# Editing a minibinder against a DUF11 domain-containing protein

An aspartate, its negative charge set among valines, prolines and aromatic rings, marks this site on a DUF11 domain-containing protein from Gammaproteobacteria. The binder was a 91-residue miniprotein. All structures and binding effects described here came from computation, and none was measured.

Target sequence: MYAARKSTSIALLVAASSAMTCAFASDVTGEVKAFIVNTDAAGKEKMVEASTTDPGDTMEFRIVFTNNGETSVGGVQVVDPIPENTFFVPDSPLASVDATFEVSIDGGETFELEPVMRIETQSDGTQKEVVIPPRQYTHVRWLPDEALASNGGSQSFSYRVVVE

Starting binder: DDDDDEEEDEEFFSEMAKATKSVRNPKKQLEIAKEILKKPAKSPRTKAFISEKKKQLKEIEEAAEEDGGRNTNILAAKLFKQLLFQALLNQ

The predicted pose of the binder on its target:
Amino acid sequence: MYAARKSTSIALLVAASSAMTCAFASDVTGEVKAFIVNTDAAGKEKMVEASTTDPGDTMEFRIVFTNNGETSVGGVQVVDPIPENTFFVPDSPLASVDATFEVSIDGGETFELEPVMRIETQSDGTQKEVVIPPRQYTHVRWLPDEALASNGGSQSFSYRVVVE
Amino acid sequence: DDDDDEEEDEEFFSEMAKATKSVRNPKKQLEIAKEILKKPAKSPRTKAFISEKKKQLKEIEEAAEEDGGRNTNILAAKLFKQLLFQALLNQ
């Protein structure tokens, strides 16, 4: 009897109220938005949700995680590939909570704090420490210091790129 | 009992993480998303996730036909970021 009742469907409708609900093992959903950042003559920034981009545009990606579950979720890694043909904007990352920000130069295999340093062997055999420029970054990662709170808690992360 | 199905889909999310982690090219991202979303899953929650992302993928493909593809790269990147995020959450 109850297996065929529409009251079961009503409960599922609450849980399936949108494309991003209850599909996750932990009931955490992630929303990604992209904006074009425009700066006016007074230096004030205005954000327009991106539909297309042109070379020279500054884009901002915003990632918002929401925990609709009844338990908090810790240990979240927020990893994002930097699109090809864009350049990471230094000092652009933001997080709504304290978080460790790291970058990858090797396709997301390893992450490390900025500045990224490498040892370069010179033609005379000596070694020199060089700074890897942000143009070579392939990924960004945040490791939040706080668990993602239950019952609608959210955390947001953003960074900017310039379109080539 | 259905709660245990989520543990059975660990391979699905592990394969998704591997497939998405290093890909930065939007056109490749879209094609890889198509391949990921064809894979079978056992958990009702994972099946619902797949169904919803297939719907989003179809909307991206329809938009690409209408606007000459200029918007597709942004939409593909957004979908792909969601896939990678979900994969990492389930590891």

That aspartate was the target's D80, and it formed a salt bridge with K81 in the binder's fifth helix. The same helix laid I74, F85 and other side chains along the target's strands and loops. A binder loop bearing K21, R24 and N25 reached the target around E84 and H139. Each mutant was compared with the parent, meaning the best design up to that point, and every edit was to the binder.

## 1. I74F

I74F was predicted to make the binder a far looser one than the parent. The isoleucine, in helix 5, had rested against the target's A50, S51, T52 and T53, whereas the mutant could not be placed reliably on the target. Phenylalanine is also hydrophobic, but its rigid ring may have been too bulky for this loop of small residues. The parent was kept.

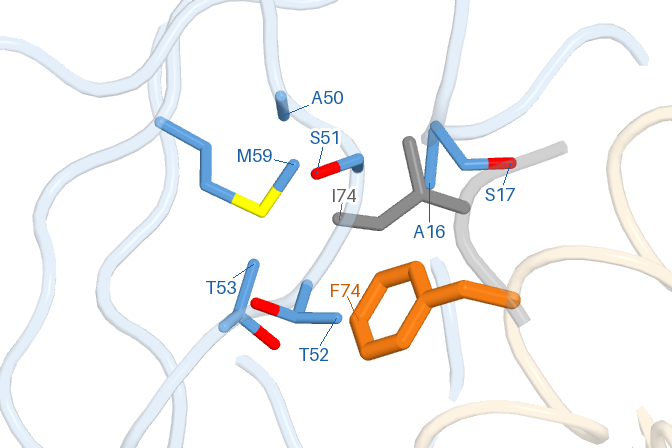
I74F near target residues A50 to T53 and M59, with the old side chain gray, the new one orange and the target's residues blue. Each close-up shows one of several predicted models, with close polar atoms joined by dashes; the text counts only contacts that most of the models share.

## 2. T20S and F85I

The T20S, F85I mutant was predicted to bind more strongly, and it became the parent. Loop position 20 made no lasting contact in either form. In helix 5, F85 had touched the target's F65, while I85 reached both F65 and I63. As the binder moved, its I74 traded target A50 for M59, its K81 gained a hydrogen bond to Y159, and its R70 and N71 lost contact with T52 and S51, respectively. A smaller hydrophobic side chain may have seated the helix better, though neither edit was tested alone.

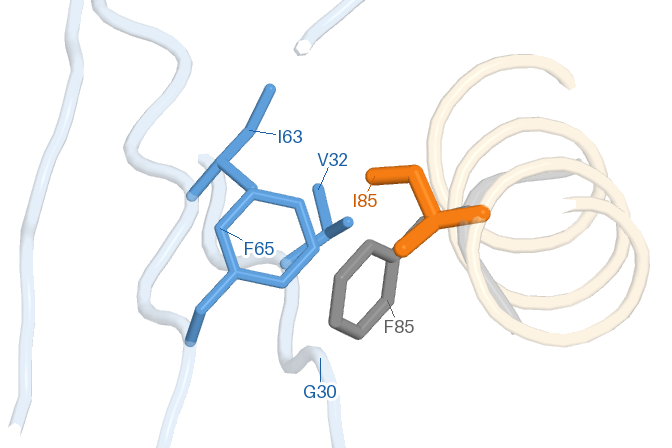
F85I beside target G30, V32, I63 and F65, with the old binder laid onto the new pose.

## 3. D4E

Grafting D4E onto the parent left its predicted grip on the target about the same. The edit lengthened a side chain in helix 1 while keeping its negative charge, and neither version held on to the target. The pose shifted with no evident benefit, and the parent stayed.

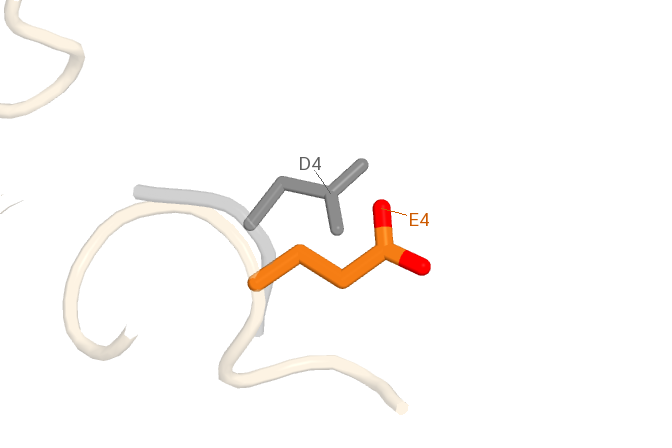
D4E, with the old binder laid onto the new pose and no target residue near enough to draw.

## 4. N25R and Q91V

Where N25R and Q91V were made, predicted affinity fell steeply. The binder's loop residue N25 had hydrogen-bonded to the target's E84, while its terminal Q91 had no regular partner. No dependable complex emerged. Arginine might seem a natural match for glutamate, but its length may have disrupted a close fit. The paired edits left the cause uncertain, and both were dropped.

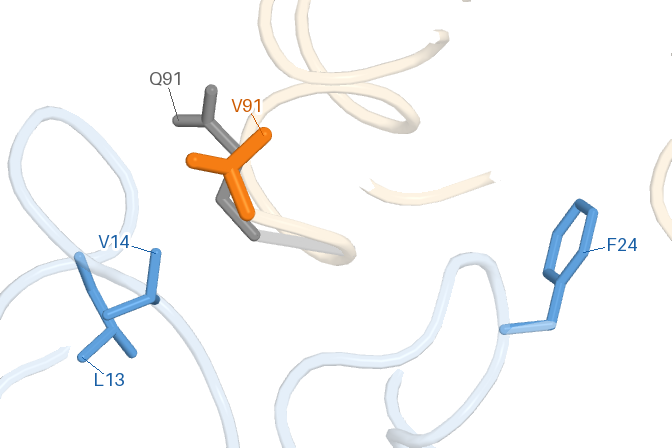
Q91V with target residues L13, V14 and F24.

## 5. R24N

The modeling suggested that R24N greatly loosened binding relative to the parent. The binder's R24 had hydrogen-bonded to the backbone of target I82 and T138, paired its own backbone with that of E84, and lain against E84, T138 and H139. With asparagine, the binder's position became uncertain. The short amide presumably could not replace arginine's reach and its spread of hydrogen-bond donors, so R24 stayed.

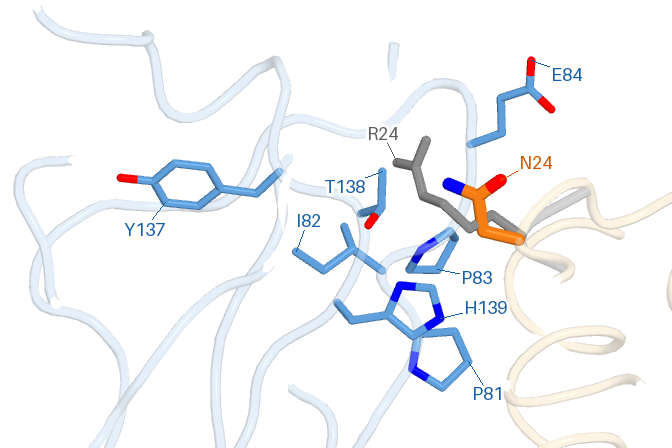
R24N among target residues P81 to E84 and Y137 to H139.

## 6. K78T

Taken alone, K78T was predicted to make the binder hold the target more tightly than the parent did, and it was carried forward. In helix 5, the lysine had lain against the target's V32 and K33, while threonine touched only V32. In the adjusted pose, binder R70 gained contact and a hydrogen bond with T52, N71 lost its contact there, and I85 reached G30. Removing a long, positive side chain from beside the target's own lysine plausibly eased repulsion or crowding.

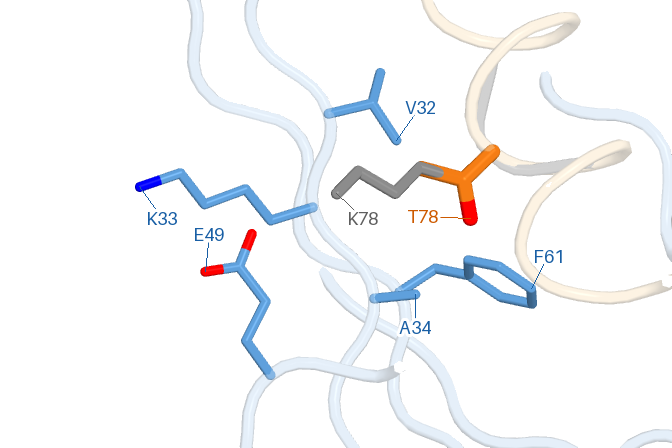
K78T near target V32, K33, A34, E49 and F61.

## 7. N25H

N25H turned the parent into what was predicted to be a much looser binder, and it was discarded. The mutant had no trustworthy placement, so the hydrogen bond from binder position 25 to the target's E84 could no longer be assigned. This single edit showed that the position was sensitive in its own right. Histidine and arginine can both donate hydrogen bonds, which suggests that asparagine's compact size and geometry mattered.

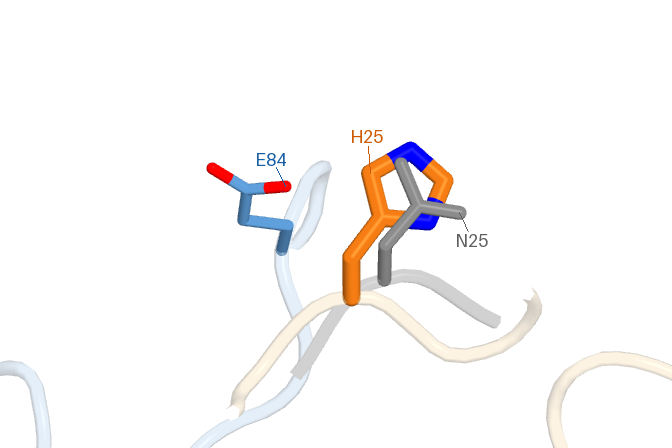
N25H beside the target's E84.

## 8. K53G and I60V

The K53G, I60V mutant was predicted to bind less strongly, and the parent was retained. Both positions lay in helix 4, without steady target contacts before or after. Yet the pose moved: binder D67 gained a hydrogen bond to T52, while R70, Q82 and L84 lost their packing against the target's T52, V32 and P81, respectively. Glycine tends to destabilize helices and valine fills less space than isoleucine, so either edit could have acted through the binder's fold.

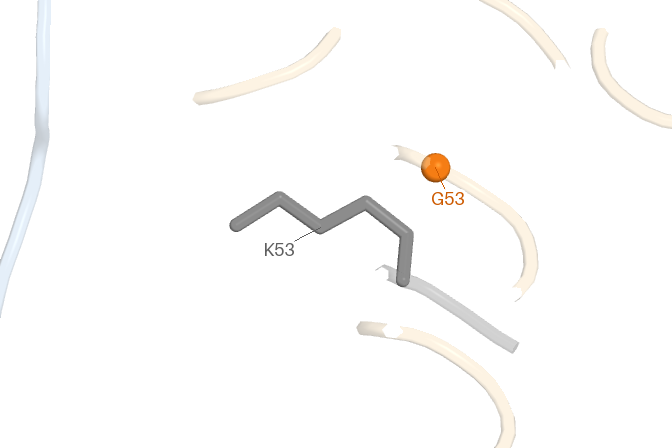
K53G, with no target residue close enough to be shown.

## 9. F13L, K21L and K81F

Adding F13L, K21L and K81F to the parent sharply loosened its predicted grip, and none was kept. The binder's F13, in helix 2, had no persistent contact, and its K21 had a backbone hydrogen bond to target H139. Its K81 had done much more, lying against V32, F61 and D80, forming the D80 salt bridge, and hydrogen-bonding to Y159 and the P81 backbone.

The mutant gave no credible complex. Phenylalanine can supply neither the charge nor those hydrogen bonds, which made K81F the leading suspect, although it was not isolated.

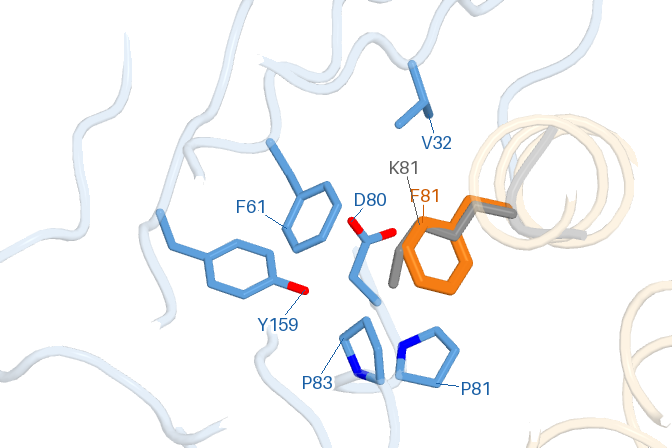
K81F among target V32, F61, D80, P81, P83 and Y159.

## 10. N25R, A63H and N90V

With N25R, A63H and N90V in place, computed affinity dropped a long way and the binding arrangement was unresolved. In the parent, binder A63 in helix 4 had only grazed target T52, and N90 in helix 5 had brushed T21 and A23 to A25. Disturbing the bond from the binder's N25 to E84 was a likelier cause, given the N25H result, though the other edits could have contributed. The parent stood.

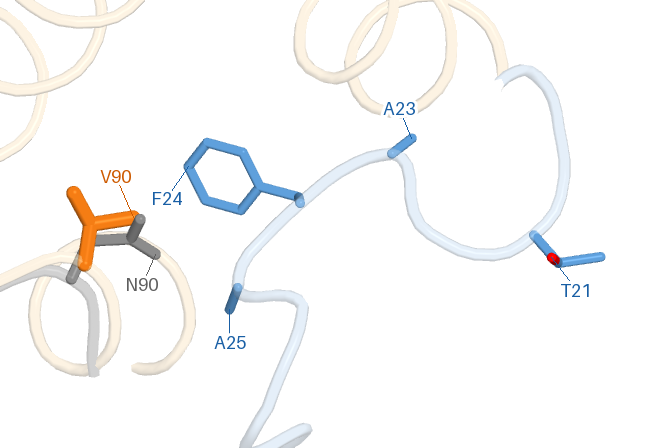
N90V near target T21, A23, F24 and A25.

## 11. R24N and K81A

The modeling indicated that R24N with K81A weakened binding severely, leaving no reliable placement. These edits removed the arginine that had bonded to the target backbone at I82 and T138, and the lysine that had paired with D80. Since R24N alone had already been highly damaging, the mutant revealed little about K81A itself. Neither edit was adopted.

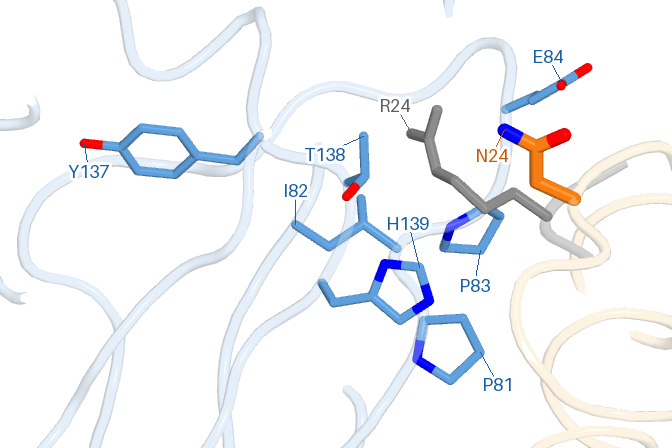
R24N near target I82, E84, T138 and H139, with the mutant laid onto the earlier design's pose.

## 12. N90Q

On its own, N90Q gave a mutant expected to bind about as tightly as the parent, which remained in place. The asparagine at the end of helix 5 had skimmed the target's T21 and A23 to A25. In a shifted pose, the longer glutamine found no stable partner. Those glancing contacts apparently contributed little.

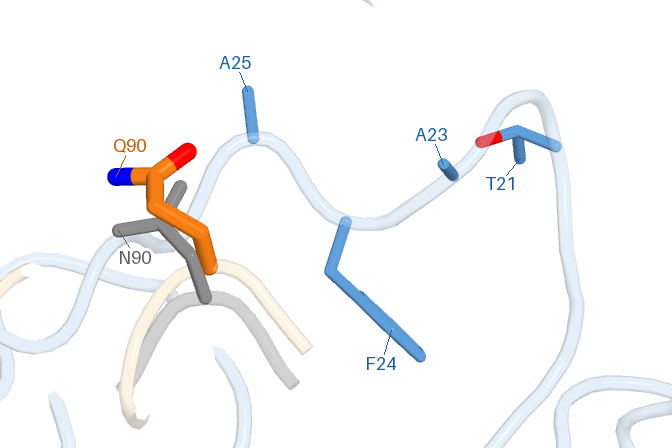
N90Q alongside target T21, A23, F24 and A25.

## 13. R45I, F80D and I85M

R45I, F80D and I85M together were predicted to make a far looser binder and were set aside. Binder R45, in helix 4, had leaned on target F24 and S26. In helix 5, F80 had lightly touched P81, and I85 had nestled against G30, V32, I63 and F65. The mutant's position could not be established. Replacing an aromatic ring with a charge may have unsettled the fold, or flexible methionine may have fitted poorly, but the effects were inseparable.

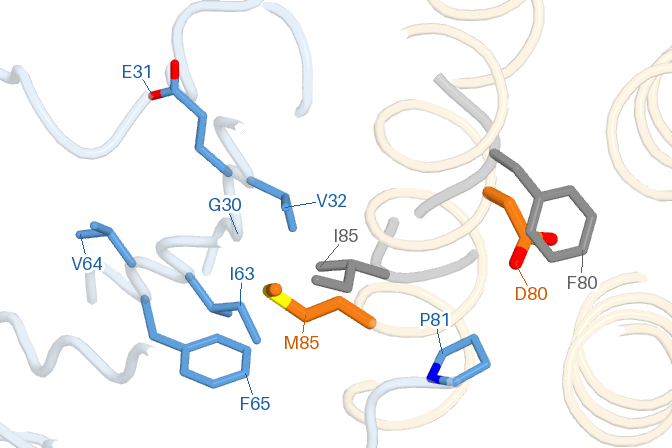
I85M and F80D with target residues including G30, V32, I63, F65 and P81.

## 14. D2E, A19I and R45W

The D2E, A19I, R45W mutant was computed to bind more strongly, and it became the parent. Binder positions 2, in helix 1, and 19, in a loop, had no sustained contact before or after. Tryptophan at 45 gave up arginine's contacts with target F24 and S26. As the pose changed, binder K21 settled against V79, G108 and H139, while I85 lost I63. The benefit seemed indirect, perhaps through better seating of the loop, and no single edit could be credited.

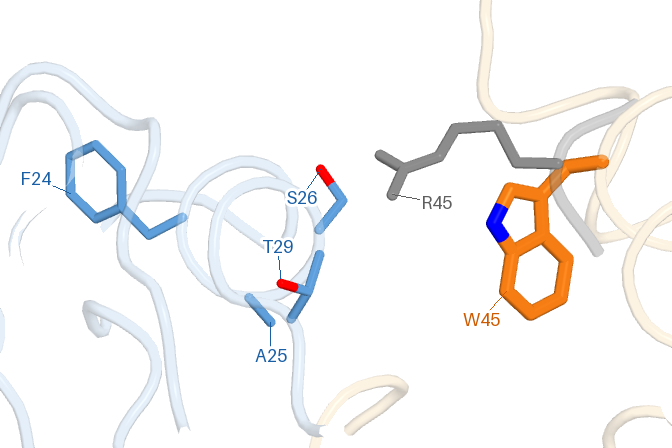
R45W near target F24, A25, S26 and T29.

## 15. I85L

Introducing I85L left the parent's predicted grip essentially unchanged, so the edit was not taken up. Isoleucine had contacted the target's V32 and F65, and leucine added G30 and E31 as the pose shifted. Touching more residues brought no clear advantage. This patch seemed to accept either branched hydrophobic side chain.

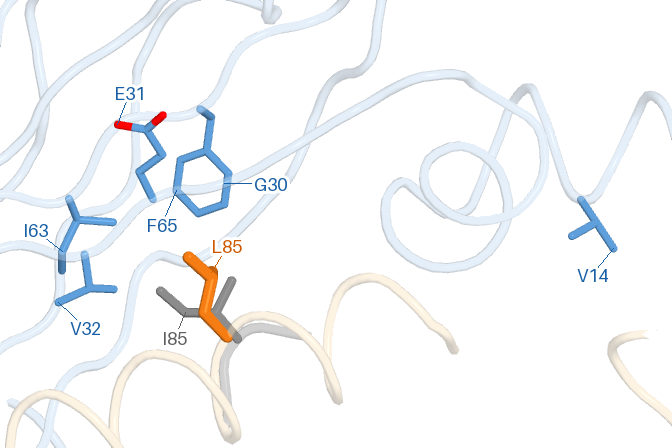
I85L among target V14, G30, E31, V32, I63 and F65.

## 16. T78A, L84K and L88S

Where T78A, L84K and L88S were combined, predicted affinity plunged, and the parent was kept. Along helix 5, T78 had met the target's V32 and K33, L84 had covered P81, and L88 had rested on V14. No convincing complex remained. Shortening the threonine and making both leucines charged or polar probably stripped away nonpolar contact, though each edit's share was unknown.

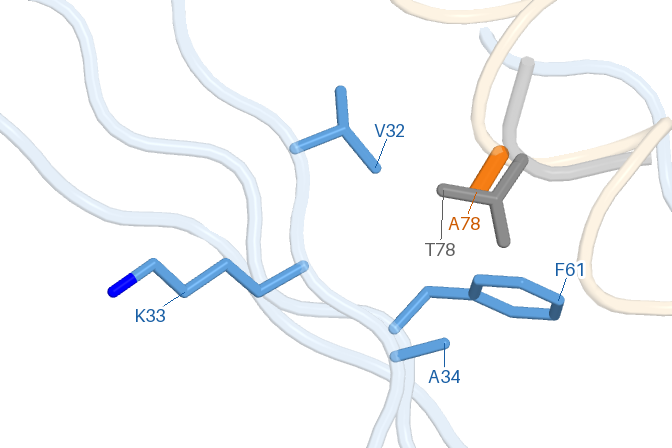
T78A beside target V32, K33, A34 and F61.

## The final design and what the target wants

The best design was the mutant from trial 14, predicted to bind far better than the start and with a confidently modeled interface. It carried D2E, A19I, T20S, R45W, K78T and F85I.

Final binder: DEDDDEEEDEEFFSEMAKISKSVRNPKKQLEIAKEILKKPAKSPWTKAFISEKKKQLKEIEEAAEEDGGRNTNILAATLFKQLLIQALLNQ

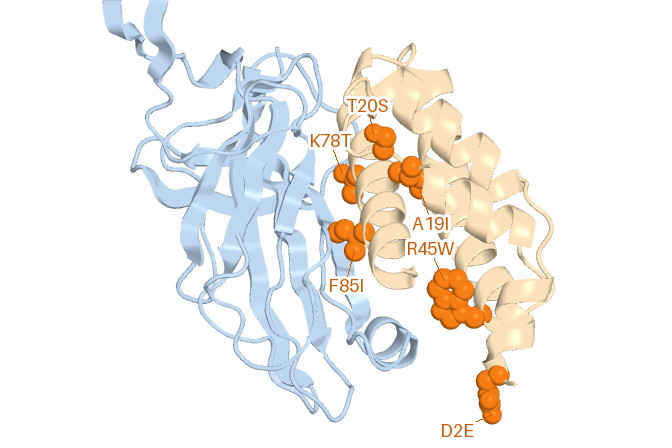
The whole final complex, with the target pale blue, the binder pale orange and the side chains that differ from the start as orange spheres.

In the binder's loop, the predictions favored arginine at 24, bonding to the target backbone at I82 and T138, and asparagine at 25, bonding to E84. The binder's K21 added contact around target H139.

Along helix 5, they favored isoleucine at 74 against the target's T53, M59, F61 and V163, a compact, uncharged threonine at 78 beside V32 and K33, and isoleucine or leucine at 85 against V32 and F65. Lysine at 81 suited the target's D80, and leucines at 84 and 88 suited P81 and V14, although these positions were only edited in combinations.

The predictions argued against phenylalanine at binder position 74, shortening R24 to asparagine, and replacing N25 with a larger side chain. More tentatively, they discouraged removing the charge at 81, making the contacting leucines polar, or putting glycine into helix 4.